# Binding the strand edge and helical face of a MaoC dehydratase

The surface covered by the binder comprised the edge of a β-strand, an adjoining group of helices and a rim of charged side chains. It belonged to a MaoC domain protein dehydratase from Actinomycetes, and the binder was a 91-residue minibinder. All structures and outcomes here were predicted computationally, and none was tested by experiment.

Target sequence, possibly one domain of the protein: MSDWWEQAVGRSATLERTFTAEDLAEYRSLSGDTTEDPAGGESVPEPLIAGLFSTLLGTDLPGNGTMYLKQEMRFLGRAKPGETVRAEVTVTAVRPEKALVDLDTVAKVGDRVVCEGKALVMAPQYGHR

Starting binder: MARTYRIYGRFPAAAAAESSRDEKPARGFGAVLIGLALDLIERSGVRAVDIDLDSERDRERLARLFSNPEVAAEVEELLRRGGSRVRVEID

Backbone model:
Amino acid sequence: MSDWWEQAVGRSATLERTFTAEDLAEYRSLSGDTTEDPAGGESVPEPLIAGLFSTLLGTDLPGNGTMYLKQEMRFLGRAKPGETVRAEVTVTAVRPEKALVDLDTVAKVGDRVVCEGKALVMAPQYGHR
Amino acid sequence: MARTYRIYGRFPAAAAAESSRDEKPARGFGAVLIGLALDLIERSGVRAVDIDLDSERDRERLARLFSNPEVAAEVEELLRRGGSRVRVEID
Repeated sequence: MSDWWEQAVGRSATLERTFTAEDLAEYRSLSGDTTEDPAGGESVPEPLIAGLFSTLLGTDLPGNGTMYLKQEMRFLGRAKPGETVRAEVTVTAVRPEKALVDLDTVAKVGDRVVCEGKALVMAPQYGHR
Repeated sequence: MARTYRIYGRFPAAAAAESSRDEKPARGFGAVLIGLALDLIERSGVRAVDIDLDSERDRERLARLFSNPEVAAEVEELLRRGGSRVRVEID
């Protein structure tokens, strides 16, 4: 059976989410954010998009037990309620002796890039090498 | 204007209570942490903020953002093993 670390680089996982106006309203209520977007809240708040990467990392790849260490991301566009955001995380490197995983993180609406970034995480659930 | 975020710290990518990818987006652990950081940055006008997950004050802030003290208690339990400060910077 192959070692997780030996097969990790190049693996990816995706998550699609269509945010509704109700989702945005819930976020604003929970966060206390009263800043209005132009046209009355047509933009999906950036933290909701970032949360897609967190969900992917913590549930799919590397999966349950994963700890964030670092995330860098640049928001290059906006998503609107009703648009489907496709998030993808891709393993670019591993350091198995420290249980470290580097990933690219990207979110798009169709071909339009909304967010690009990089994550560094620790996946101790697969052991150290 | 385009924003660049840099987040440093040690925190779970997902809370143990997240059993499905169908959960409401506003309740994702990462989204709540980033949302708290943005709220603090906007209120204070600074470009970086530290969130101390071992701090009672910061845990109370997280509980408010979740509007559910049970979720905040779960986050607290997950972090007791490692304790962490999370720094969020916006360029």

The binder's first strand and the loop after it made backbone hydrogen bonds along the target from Thr66 to Phe75. Binder Arg3, Arg6, Arg21 and Lys24 formed salt bridges with target Glu46, Glu72, Asp60 and Glu26, respectively, while the binder's first helix lay against target Pro47.

Each trial placed substitutions in the binder and was compared with the parent sequence, the best design up to that point. Only improvements were carried forward.

## The strand edge and its surroundings

Trial 1, A2V + F11D, greatly reduced predicted binding. Binder Ala2 had only grazed target Phe75, but Phe11 had rested on target Tyr68 and hydrogen-bonded to its backbone. The variant could not be placed reliably. Exchanging an aromatic ring for a carboxylate, which is costly to remove from water, may have disrupted this pairing, although neither substitution was tried alone.

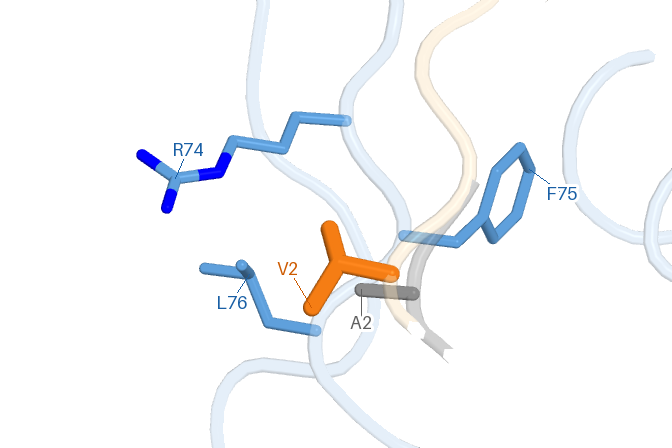
A2V beside target Arg74, Phe75 and Leu76, with the old side chain gray, the new one orange and target residues blue. Each close-up shows one of several predicted models, with close polar atoms joined by dashes; the text goes by what most predictions agree on, which may be fewer bonds.

In trial 2, L38A + F66I left predicted binding essentially unchanged. Binder Leu38 had leaned on target Pro47, and Phe66 had brushed target Leu30. Neither replacement kept a persistent contact, suggesting that these interactions were dispensable.

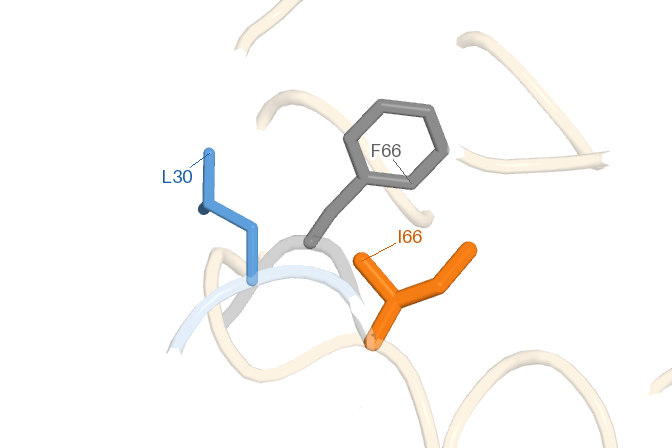
F66I near target Leu30, with the old binder overlaid on the new pose.

Trial 3, T4K + A13M, lowered predicted affinity. Binder Thr4 had barely reached the target, whereas Ala13 had nestled among target Leu57, Thr66 and Tyr68, its backbone bonding to Ser54 and Thr66. No dependable binding arrangement emerged. Methionine may have been too large for that space, though the added lysine could also have contributed.

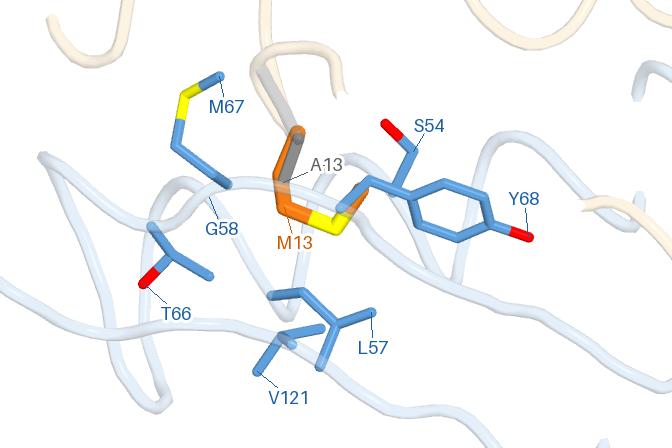
A13M among target Ser54, Leu57, Thr66 and Tyr68.

With G9R + P25V in trial 4, predicted binding was far weaker. Binder Gly9 had paired with the backbone of target Leu69, and Pro25 had lain against target Arg17 and Phe19. The variant's position was uncertain. Glycine permits unusual backbone angles and proline restricts them, so either substitution could have altered the chain's path.

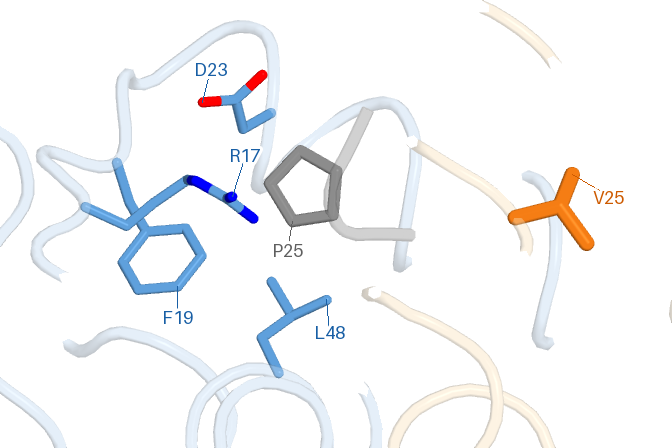
P25V near target Arg17 and Phe19, with the variant overlaid on the earlier pose.

## The long loop and neighbouring side chains

Trial 5, K24R + L38E, produced no appreciable change in predicted affinity. Binder residue 24 gave up its salt bridge to target Glu26 for packing against Leu15 and a backbone hydrogen bond to Arg17, while binder Pro25 and Ala26 lost contacts. Binder Glu38 still touched target Pro47, despite the like charge of target Glu46 nearby. The loop appeared to tolerate different arrangements.

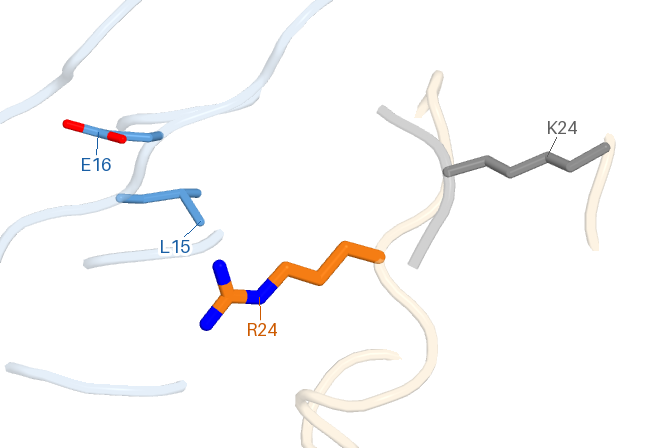
K24R beside target Leu15 and Glu16, with the old binder overlaid on the new pose.

T4N + P25A, in trial 6, performed about as well as the parent sequence in silico. Binder Asn4 settled against target Arg74, and Ala25 replaced the proline's packing with a backbone hydrogen bond to target Thr55. The salt bridges of binder Arg6 and Lys24 disappeared, so they were either minor or offset by the new contacts.

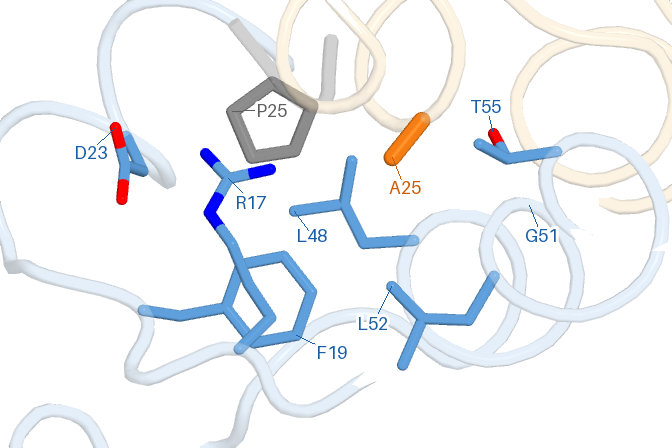
P25A among target Arg17, Phe19 and Thr55.

Trial 7 introduced I7F + R10E, and predicted binding was reduced. Binder Phe7 kept the isoleucine's contacts with target Gln71 and also reached Tyr68 and Met73. Binder Glu10 lay against target Leu69, as the arginine had. These contacts did not explain the decline, but they showed that broader packing need not improve a design.

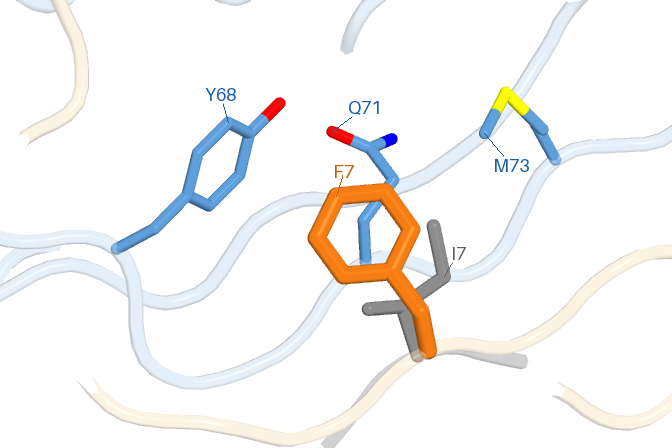
I7F beside target Tyr68, Gln71 and Met73.

After F11Y + A26V in trial 8, predicted binding was about the same. Binder Tyr11 preserved the packing and backbone bond with target Tyr68, consistent with an aromatic ring suiting this site. Binder residue 26 moved from target Tyr27 to Phe19, Asp23 and Leu48 without evident net benefit.

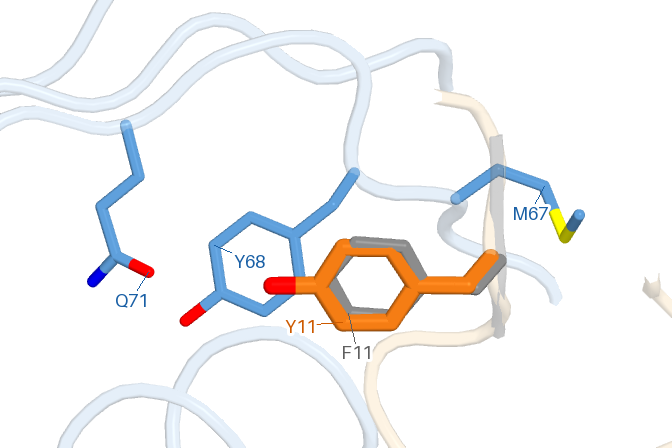
F11Y beside target Met67, Tyr68 and Gln71.

Trial 9, I7D + A14N, underperformed by a wide margin in silico. Binder Ile7 had paired with target Gln71 and Ala14 had sat against target Gly58, but the variant had no reliable placement. Aspartate favors strands much less than isoleucine does, and asparagine needs more room than alanine. Either could have been responsible.

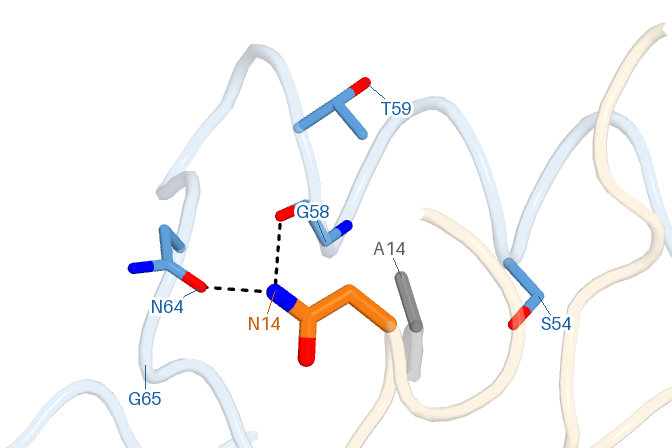
A14N near target Ser54, Gly58 and Thr59.

## The binder's first helix

In trial 10, D39L + E42H left predicted affinity roughly level. Binder Asp39 had skimmed target Ser31 and Gly32, whereas Leu39 rested on target Asp33. Binder His42 just reached target Thr35, where the glutamate had made no lasting contact. This end of the helix seemed to contribute little.

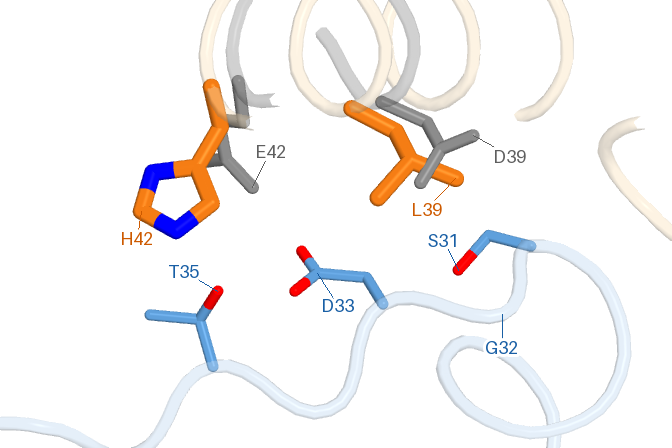
D39L + E42H near target Ser31, Gly32, Asp33 and Thr35.

Trial 11, A31I + N68D, improved predicted binding. Binder Ala31 had touched target Pro47, yet neither new side chain held a stable target contact. Elsewhere, binder Arg10 gained packing with target Met67 and Ala26 with target Glu26, and binder Ser67 hydrogen-bonded to the backbone of target Ser29. The benefit may therefore have been indirect, and it could not be assigned to either substitution. This variant became the parent sequence.

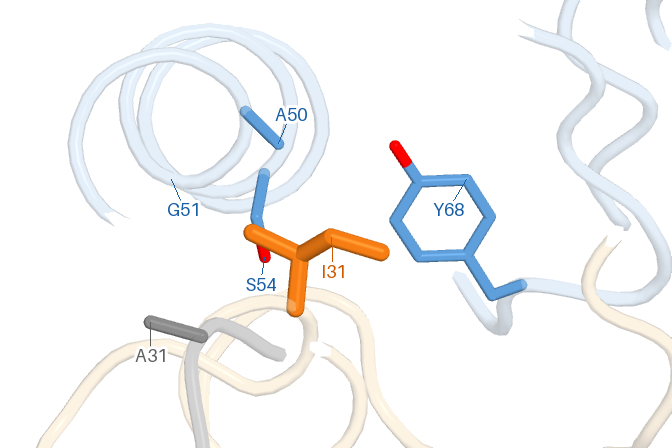
A31I near target Ala50, Gly51, Ser54 and Tyr68, with the old binder overlaid on the new pose.

With V32L + I34L in trial 12, predicted affinity was higher. Binder residue 32 stayed out of the interface. Ile34 had no persistent contact in the parent sequence, but Leu34 fitted against target Tyr27, Ser31 and Pro47. Leucine branches farther from the backbone than valine or isoleucine and favors helices more, so both fit and helix stability may have helped. Both substitutions joined the parent sequence.

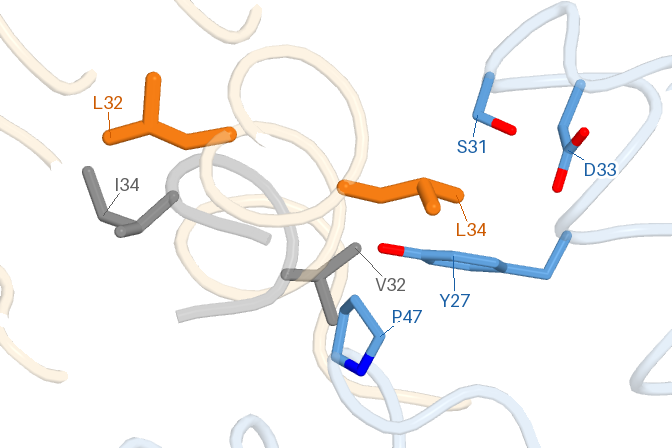
V32L + I34L with target Tyr27, Ser31, Asp33 and Pro47, the old binder overlaid on the new pose.

Trial 13, A14S + L34I, weakened predicted binding. Binder Ser14 kept the alanine's contact with target Gly58. The restored Ile34 touched target Pro47 and Met73 but missed Tyr27 and Ser31. Binder Phe29 also lost its packing with target Ser54 and Tyr68, and binder Ile31 left target Tyr27. This supported a preference for leucine at 34, although the serine's effect was not separated.

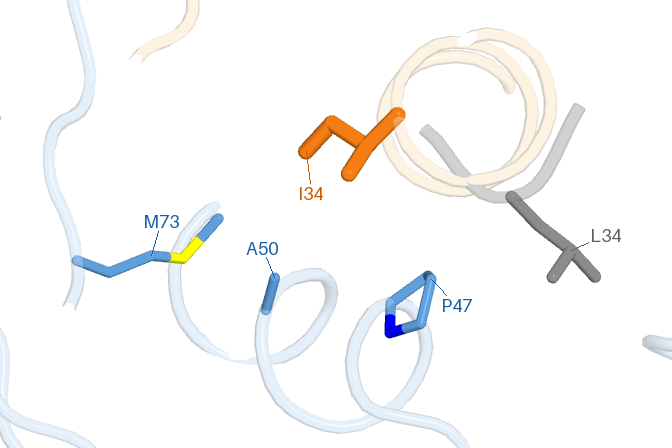
L34I near target Pro47, Ala50 and Met73, with the old binder overlaid on the new pose.

## The helix face and the loops flanking the strand

P12H + G35Q, in trial 14, sharply reduced predicted binding. Binder His12 lay on target Met67, as the proline had. Binder Gly35 had made no stable contact, whereas Gln35 hydrogen-bonded to target Tyr27 and pressed against Tyr27, Ser31 and Asp33. The binder shifted, and its Phe29 came away from target Ser54 and Tyr68. The glutamine may have filled space that the helix needed to seat properly.

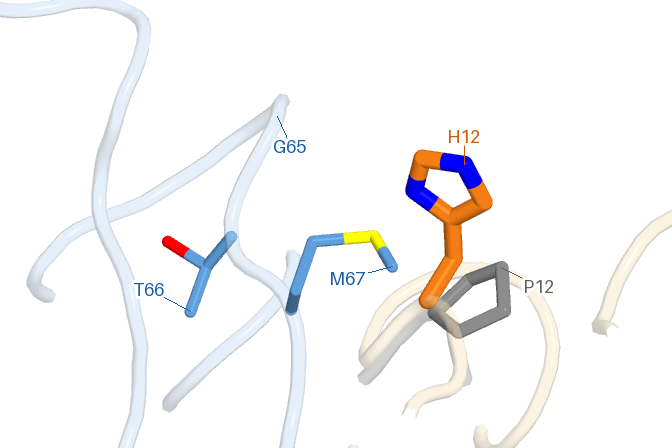
P12H beside target Gly65, Thr66 and Met67.

Trial 15 combined R10P + G35Q and gave much lower predicted affinity. Binder Pro10 only grazed target Leu69, on which the arginine had rested, and binder Ile7 lost its packing with target Gln71. Binder Gln35 met target Tyr27, and Phe29 lost the same contacts as before. Proline may have distorted the end of the strand while glutamine disturbed the helix.

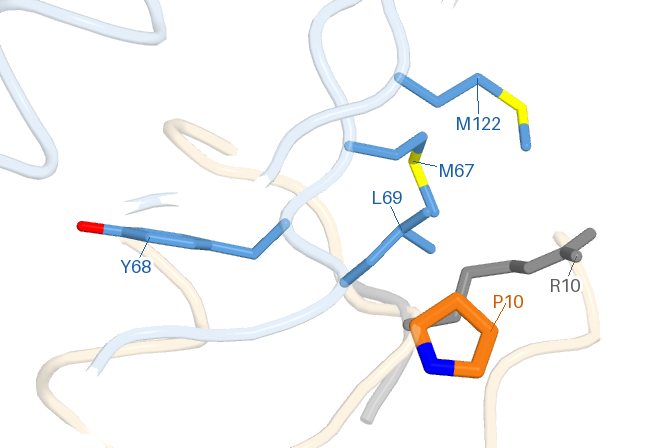
R10P near target Met67, Tyr68, Leu69 and Met122.

In trial 16, K24R + I31P made predicted binding far weaker. Binder Arg24 retained the salt bridge to target Glu26, while residue 31 moved from target Tyr27 to Pro47, Leu48 and Gly51. Binder Phe29 and Leu33 both lost packing. Proline lacks the amide hydrogen used in helical bonding, and K24R had been tolerated in trial 5, so I31P was the likelier cause.

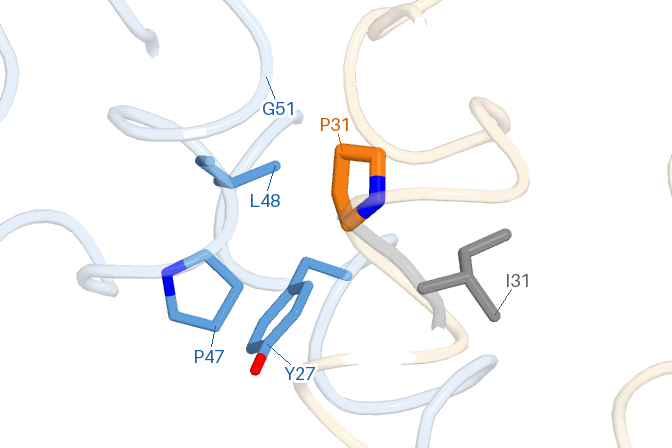
I31P among target Tyr27, Pro47, Leu48 and Gly51.

Trial 17, A2P + G35Q, greatly underperformed the parent sequence in silico. Binder Pro2 kept the alanine's contact with target Arg74 and added Leu76. Binder Gln35 hydrogen-bonded to target Tyr27, but binder Phe29 and Leu33 again lost packing. G35Q had now accompanied large losses with three different partners, which implicated it without isolating it.

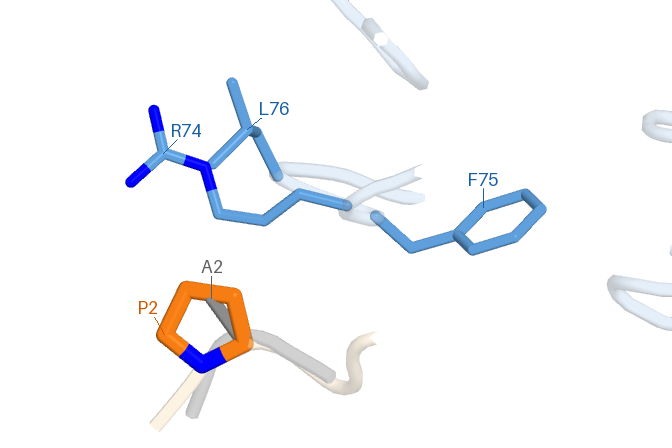
A2P beside target Arg74, Phe75 and Leu76.

## The whole interface

The best design came from trial 12 and carried A31I + V32L + I34L + N68D. Its predicted binding was far stronger than that of the starting binder, and its interface was modelled with confidence.

Final binder: MARTYRIYGRFPAAAAAESSRDEKPARGFGILLLGLALDLIERSGVRAVDIDLDSERDRERLARLFSDPEVAAEVEELLRRGGSRVRVEID

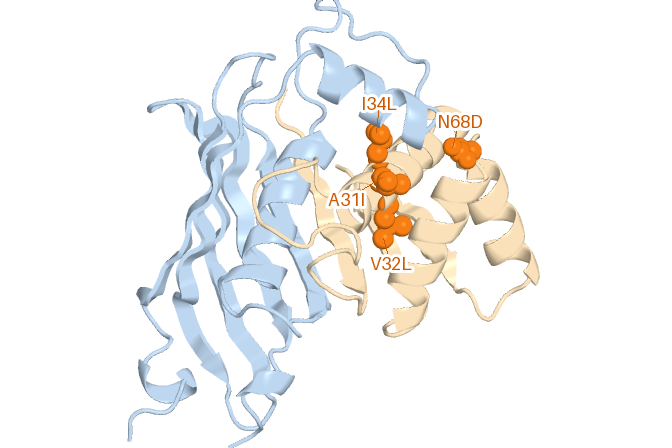
The final complex, with the target pale blue, the binder pale orange and side chains differing from the start as orange spheres.

The predictions favored a binder that paired with the target's strand edge while seating a hydrophobic helix beside it. Along the binder's strand and loop, they supported keeping Ile7, Gly9, an aromatic residue at 11 and small residues at 13 and 14, although each preference was inferred from paired substitutions. Binder Arg3 and Tyr5 at target Glu46, and binder Arg21 at target Asp60, remained in the interface but were never varied. Binder positions 24 to 26, 38, 39 and 42 each accepted some change without gain.

On the helix, the favored arrangement placed binder Leu34 against target Tyr27, Ser31 and Pro47, with binder Ile31 also on Tyr27 and glycine retained at 35. Binder Phe29 lay against target Ser54 and Tyr68, and every variant that lost this packing had lower predicted affinity. The predictions argued against aspartate at 7 or 11, bulk at 13, proline at 31 and glutamine at 35, even when the new side chain added contacts of its own.